# Mutations in a minibinder designed against ferredoxin:thioredoxin reductase

Target, bacterial ferredoxin:thioredoxin reductase: MAASDNPGLRRRPREQALAQVTRMAEAYVARGPYVFYPDEVRVRNILKGLAKNKEKHGLAYCPCQSEEEVLACGRRWVCPCTPHGEDIARQGYCDCALFASEEFVREYREKKR

Starting binder, the first template: SVAERFREVLAAYQALQALFERGELTSSSISAASRERYLDAIDELRADPGVSDEQREILSDFEDLLVFIRFLQ

Predicted structure:
């Protein structure tokens, strides 16, 4: 990262933001009730979206919500977003497809056989 | 003062971030009441014109951590 001489314009590079959101998501999977969605490409793309929002806004807002909605509702959409538990209970995965229940992943993998 | 309030928030952030980096952070590392107090302090400091953009970045990183921590077991 190139250091900025103007502290008011200093933004963390996208790579640092990606590392930060990835560490948080991995810690959540390691120590929380959910697992990653079973499509690695979807997971990687969602992590990139979180990093873009963290770089742009300072906070890891859900990339599937409009910028207007995240700015209006704030903390609700910081990952893991407030509704993720309800979404996983309802459909097996959170709406952006980052996290899923173990049951969903098991069923997903059995369907792929 | 703004400086005193920010210093308090910064100290809390650094303590919890250190636990996170060591793999020791859990939802028990902060009480629900303390978590809410720090979120309120973050909101107040973010609104204060005496807080620099660098300080605002730190406040945002702490807010991300405080949202995340309650789900971590």
């Amino acid at each position: 990262m190139a250091a900025s001489d103007n502290p008011g314009l200093r933004r963390r590079p996208r790579e640092q933001a990606l590392a930060q959101v990835t560490r948080m998501a991995e810690a959540y999977v390691a120590r929380g009730p959910y697992v990653f969605y079973p499509d690695e490409v979807r997971v990687r793309n969602i992590l990139k979206g979180l990093a873009k929002n963290k770089e742009k806004h300072g906070l890891a807002y859900c990339p599937c919500q409009s910028e207007e909605e995240v700015l209006a509702c704030g903390r609700r959409w910081v990952c893991p977003c407030t509704p993720h538990g309800e979404d996983i209970a309802r459909q097996g995965y959170c709406d952006c497809a980052l996290f899923a229940s173990e049951e969903f992943v098991r069923e997903y993998r059995e369907k792929k056989r | 003062s703004v400086a005193e309030r920010f210093r308090e928030v910064l100290a809390a952030y650094q303590a919890l971030q250190a636990l996170f980096e060591r793999g020791e952070l859990t939802s028990s590392s902060i009480s629900a009441a303390s978590r809410e107090r720090y979120l309120d302090a973050i909101d107040e400091l973010r609104a204060d014109p005496g807080v620099s953009d660098e300080q605002r970045e730190i406040l945002s990183d702490f807010e991300d951590l405080l949202v995340f921590i309650r789900f971590l077991q």

All structures and outcomes here are computed predictions, not measurements.

1. Model output for Asp61Arg/Leu72Tyr is greatly impaired binding. In the template, binder Asp61 forms a salt bridge with target Lys54, and Leu72, also on helix 3, rests against target Arg31. The mutant cannot be placed reliably on the target. Arginine may repel the lysine that aspartate attracts, but this cannot be separated from the added bulk of tyrosine. The template is kept.

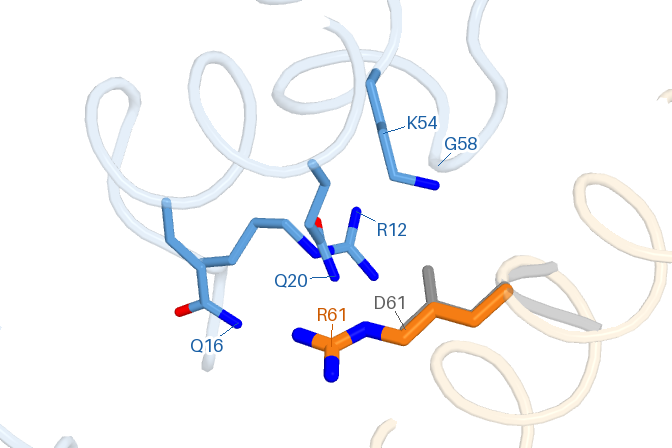
Asp61Arg is overlaid on the template pose near target Lys54 and Arg12, with the old side chain gray, the new one orange and target residues blue. The close-ups each come from a single predicted structure, whose polar contacts are dashed; only those that persist from model to model count as bonds in the text.

2. For Glu21Trp/Glu63Trp/Phe68Trp, the predicted binding verdict is strongly unfavorable. Binder Glu21 and Glu63 pair with target Arg23 and Arg75, respectively, while binder Phe68 covers a largely nonpolar target patch of Met24, Ala27, Tyr28 and Pro80. No dependable complex emerges. The tryptophans remove two complementary charges and may crowd the interface, and none is retained.

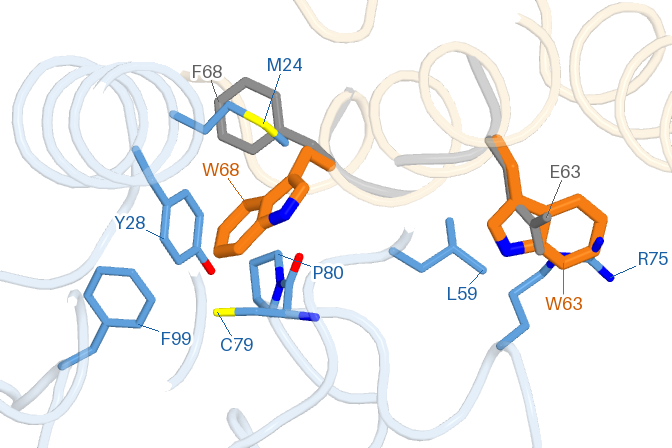
Phe68Trp and Glu63Trp are overlaid on the template pose beside target Met24, Tyr28, Leu59, Arg75 and Pro80.

3. Computed binding for Phe20Pro/Glu54Pro/Gln73Glu shows a large loss relative to the template. Binder Phe20, on helix 1, lies against target Arg23, Met24 and Ala27, whereas binder Glu54 and Gln73 only graze the target. The mutant's placement is uncertain. Losing the aromatic ring and putting proline, which lacks a backbone hydrogen-bond donor, into two helices are both plausible causes. The template stands.

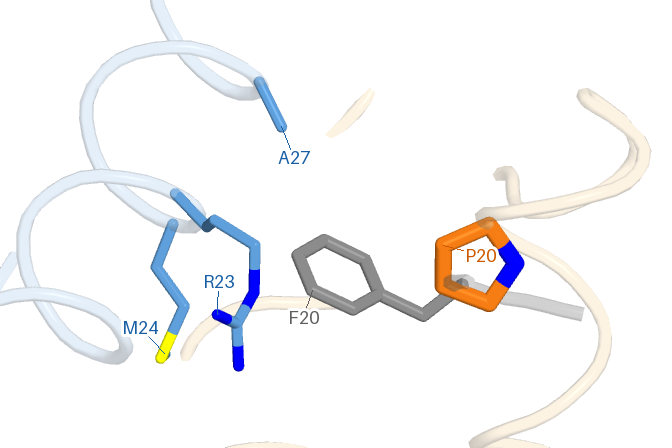
Phe20Pro is overlaid on the template pose beside target Arg23, Met24 and Ala27.

4. The predicted affinity of Phe20Val/Leu39Trp/Leu72Ala trails far behind that of the template, which is kept. Valine and alanine shrink the side chains that meet target Arg23, Met24, Ala27 and Arg31, while tryptophan enlarges a helix 2 residue lying against target Arg75. Lost packing or crowding could be responsible, but there is no reliable pose to distinguish them.

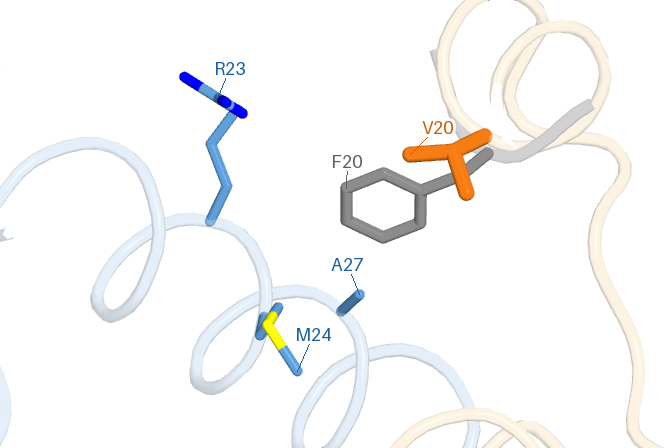
Phe20Val is overlaid on the template pose beside target Arg23, Met24 and Ala27.

5. Glu44Gly receives a roughly neutral verdict for predicted binding. Neither glutamate nor glycine at this helix 2 position makes a persistent target contact, which probably explains the tolerance. The mutation is not carried forward.

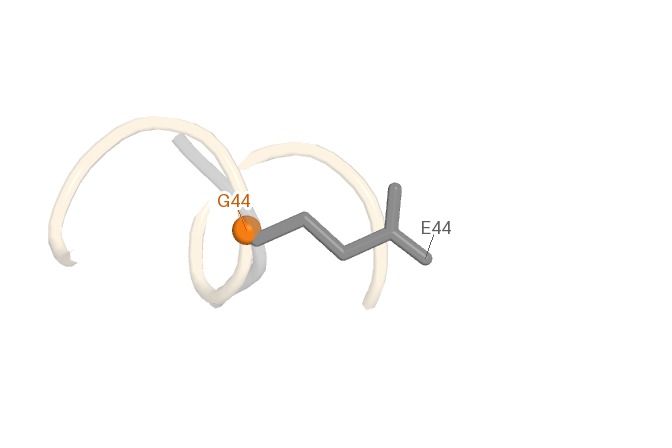
Glu44Gly is shown with no target residue close enough to draw.

6. The binder bearing Glu57Asp/Phe68Gln/Phe71Met is predicted to engage the target far less tightly than the template does. Binder Glu57 originally pairs with target Arg12, and binder Phe71 contacts target Tyr28, Pro80 and His84. The mutant has no well-defined binding mode. It shortens the acid and removes two rings from helix 3, and polar glutamine may suit the Met24 patch poorly. The template is unchanged.

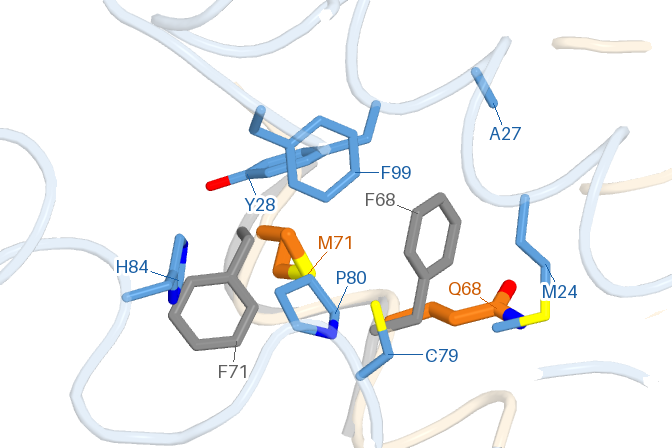
Phe71Met and Phe68Gln are overlaid on the template pose near target Met24, Tyr28, Pro80 and His84.

7. Model output for Leu25Tyr/Asp64Met is impaired binding. In the template, binder loop residue Leu25 hydrogen-bonds through its backbone to target Arg31. Binder Asp64 pairs with target Lys54, touches Leu59 and hydrogen-bonds to the Ala60 backbone. Methionine cannot reproduce that polar arrangement, a likely cost, although the mutant's pose is unreliable and tyrosine may contribute. Both mutations are dropped.

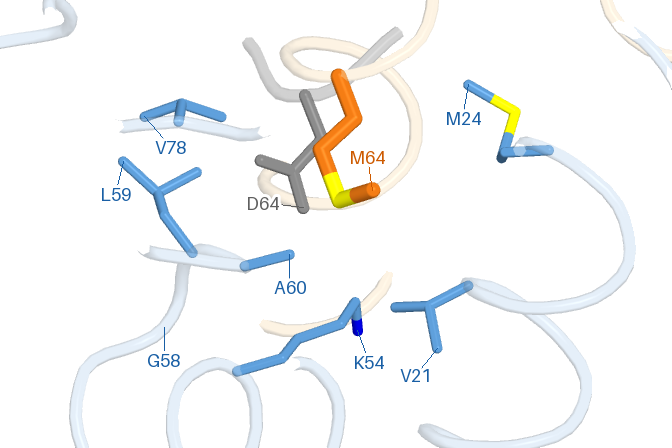
Asp64Met is shown with target Lys54, Leu59 and Ala60.

8. For Gly50Glu/Ser60Asn, the predicted binding verdict is favorable. On binder helix 3, Ser60 contacts only target Gly58, whereas the longer Asn60 also reaches Leu59. Binder Gln73 gains a contact with target Gly32. Broader packing on the target's Gly58–Leu59 loop may explain the gain. Binder loop position 50 makes no lasting contact before or after, but an indirect effect is not excluded. This mutant becomes the template.

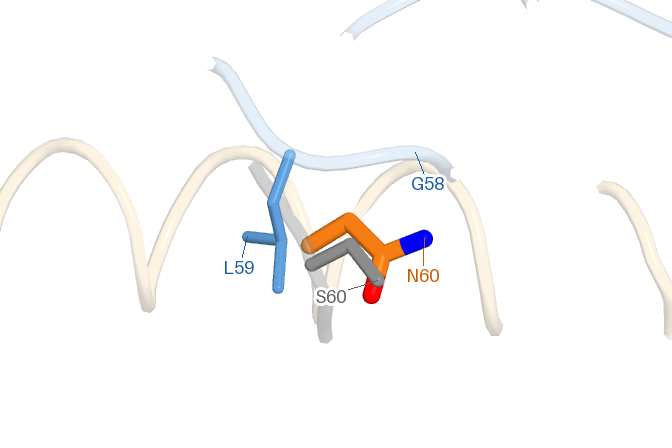
Ser60Asn is shown with target Gly58 and Leu59.

9. Computed binding for Glu57Tyr shows a loss relative to the template. Binder Glu57, on helix 3, lies along target Arg12, forming a salt bridge and a hydrogen bond to its backbone. Tyrosine holds no stable target contact, and binder Gln73 leaves target Gly32. The missing negative charge probably releases Arg12. Glu57 is retained.

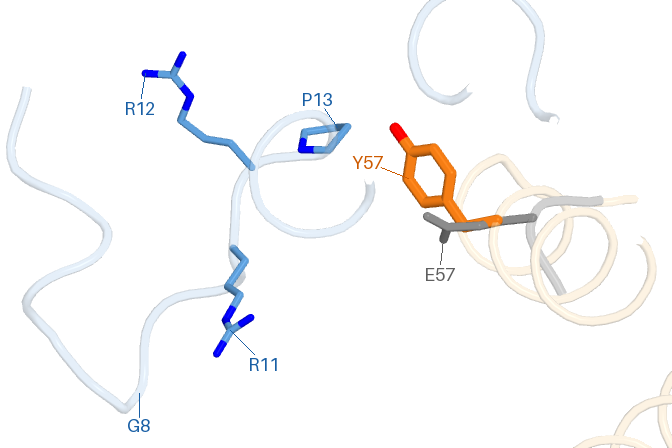
Glu57Tyr is shown with target Arg11, Arg12 and Pro13.

10. The predicted affinity of Glu21Asp/Asp64Pro/Phe68His falls far below that of the template. Binder Glu21 now only brushes target Arg23, so the other mutations are likelier causes, though no trustworthy pose confirms this. Proline removes the acid serving target Lys54 and Ala60 and may distort helix 3, while histidine brings polarity to the Met24 patch. The template is kept.

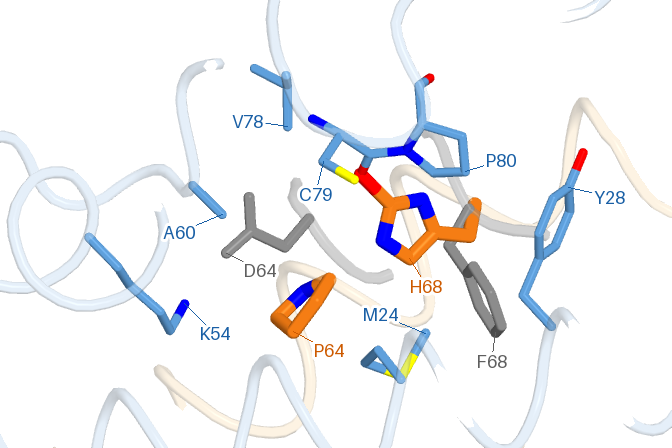
Phe68His and Asp64Pro are shown with target Met24, Tyr28, Lys54 and Ala60.

11. Phe71His receives a verdict of a large gain in predicted binding. Near the end of helix 3, histidine preserves the packing of phenylalanine against target Tyr28, Pro80 and His84 and adds a hydrogen bond to the Pro80 backbone. A flat ring that can also donate to a carbonyl appears to suit this site. The gain comes despite lost contacts between binder Val67 and target Arg75, and between binder Gln73 and target Gly32. This mutant becomes the template.

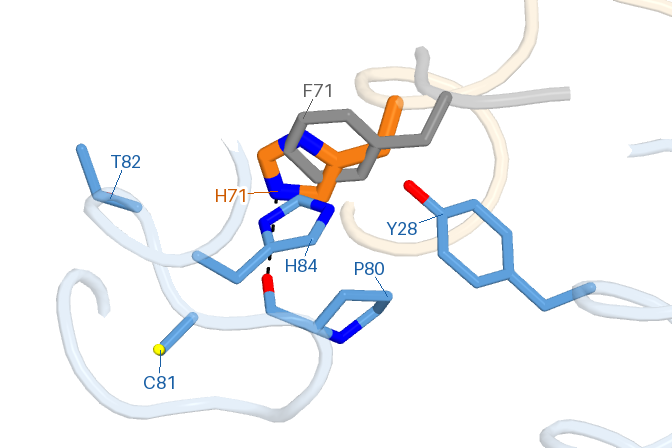
Phe71His is shown with target Tyr28, Pro80 and His84.

12. The binder bearing Leu39Phe/Arg46Lys/Phe68Leu is predicted to engage the target more tightly than the template does. Binder Phe39 keeps the contact with target Arg75. Binder Arg46 sits close to that same arginine, whereas Lys46 merely skims target Leu59, which may relieve repulsion. Binder Leu68 retains target Met24 and Tyr28 but gives up Ala27. Binder Glu57 and Asp61 lose their salt bridges to target Arg12, so these seem dispensable in this background. No single mutation can be credited, and all three enter the template.

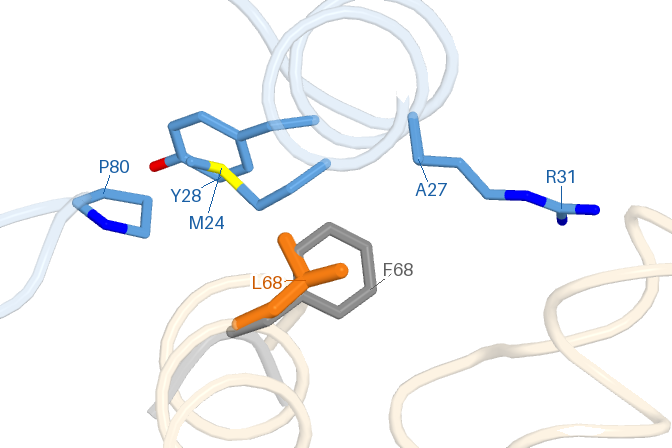
Phe68Leu is shown with target Met24, Ala27 and Tyr28.

13. Model output for Leu68Val is impaired binding. Leucine spans target Met24 and Tyr28, but the shorter valine reaches only Met24, and binder Phe20 loses contact with target Arg23. The position appears to need the reach of leucine or phenylalanine, and valine's lower helix propensity may add to the cost. Leu68 stays.

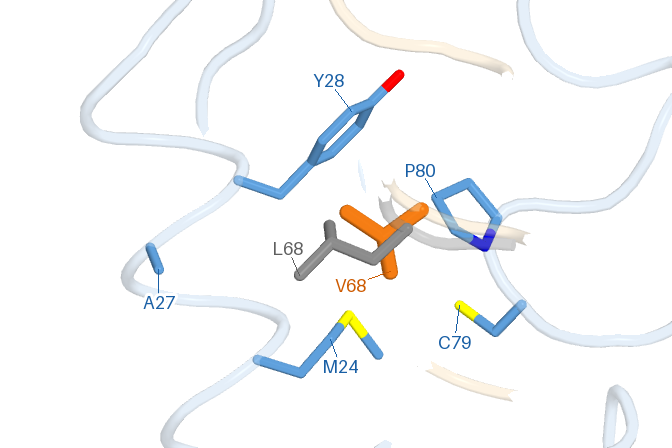
Leu68Val is shown with target Met24, Ala27 and Tyr28.

14. Computed binding for Glu63Asp shows a large loss relative to the template. Both acids on helix 3 touch target Leu59 and Arg75 and form the Arg75 salt bridge, so local contacts do not explain the result. Elsewhere, binder Phe20 and Asn60 lose packing with target Arg23 and Leu59, respectively, and binder Gly23 loses its backbone hydrogen bond to target Arg31. The binder may shift to keep the shorter acid paired. Glu63 stays.

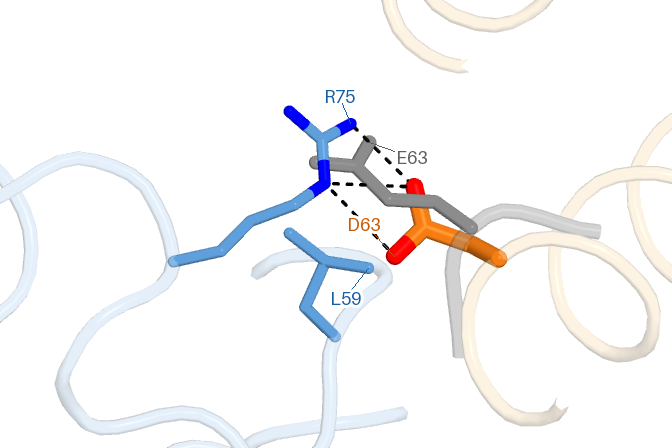
Glu63Asp is shown with target Leu59 and Arg75.

15. The predicted affinity of Asp43Asn/Leu72Asn trails that of the template by a wide margin. In the template, Asp43 on helix 2 forms a salt bridge with target Arg75, and binder Leu72 lies across target Tyr28 and Arg31. The mutant lacks a credible docked structure. Neutralizing the acid, making the leucine site polar, or both could account for this. Neither mutation is kept.

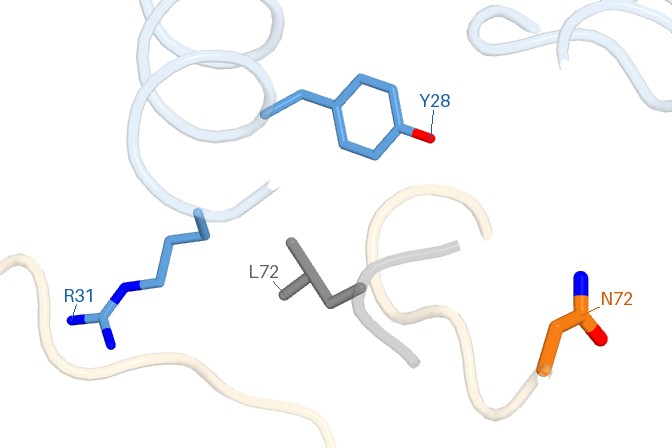
Leu72Asn is overlaid on the template pose beside target Tyr28 and Arg31.

16. The binder bearing Phe39Glu/Asp64Trp/Leu68Val is predicted to engage the target much less tightly than the template does. Binder Glu39 still touches target Arg75 but forms no salt bridge. Binder Trp64 spreads over target Gln20, Val21, Met24, Lys54, Ala60 and Val78 and hydrogen-bonds to the Cys79 backbone, forfeiting the Lys54 salt bridge and Ala60 hydrogen bond. Binder Val68, already unfavorable alone, again misses target Tyr28, and binder Phe20 and Asn60 lose target Arg23 and Leu59, respectively. The wider tryptophan footprint apparently fails to offset these losses, and the template is kept.

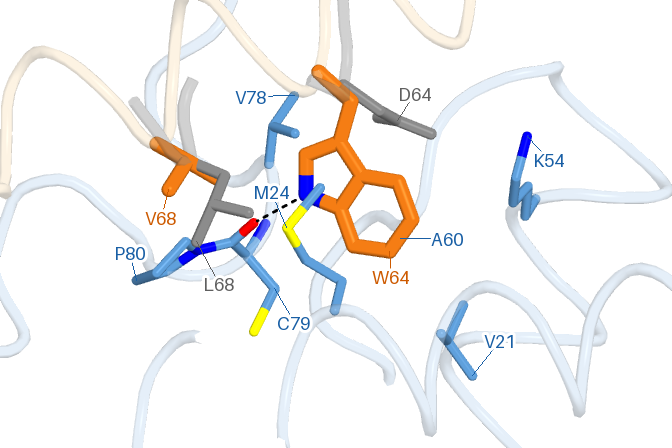
Asp64Trp and Leu68Val are shown with target Met24, Lys54, Ala60, Val78 and Cys79.

The best design is mutant 12, which carries Leu39Phe/Arg46Lys/Gly50Glu/Ser60Asn/Phe68Leu/Phe71His. Its interface is modelled with confidence, and its predicted binding is far better than that of the starting binder.

Final sequence: SVAERFREVLAAYQALQALFERGELTSSSISAASRERYFDAIDELKADPEVSDEQREILNDFEDLLVLIRHLQ

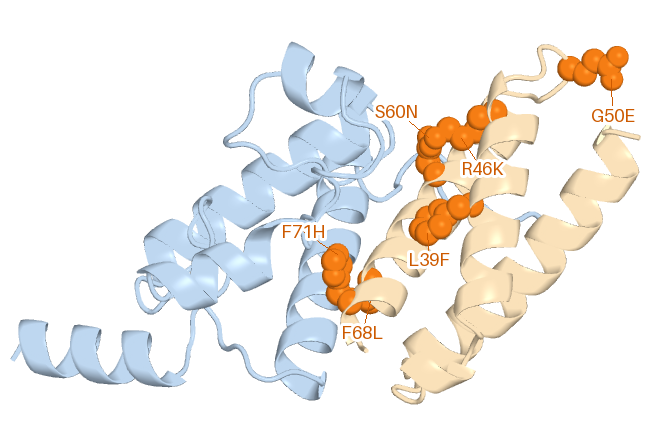
The final complex shows the target in pale blue and the binder in pale orange, with side chains that differ from the start as orange spheres.

The predictions favor an interface carried mainly by binder helix 3. Single mutations support histidine at 71, packing on target Tyr28, Pro80 and His84 while bonding to the Pro80 backbone; leucine over valine at 68, spanning target Met24 and Tyr28; and glutamate over aspartate at 63, facing target Arg75. Glutamate also outperforms tyrosine at 57, although its salt bridge is absent from the final design.

Contacts and combined mutations suggest the remaining preferences. Binder Asp61 and Asp64 complement target Lys54, and binder Asp43 complements target Arg75, while binder Asn60 covers the target's Gly58–Leu59 loop. Binder Phe20, Phe39, Val67 and Leu72 supply nonpolar packing. The predictions argue against shortening positions 63 or 68 and, less directly, against removing the paired acids, placing positive charge near target Lys54 or Arg75, putting proline in the helices, or adding tryptophan bulk to the interface.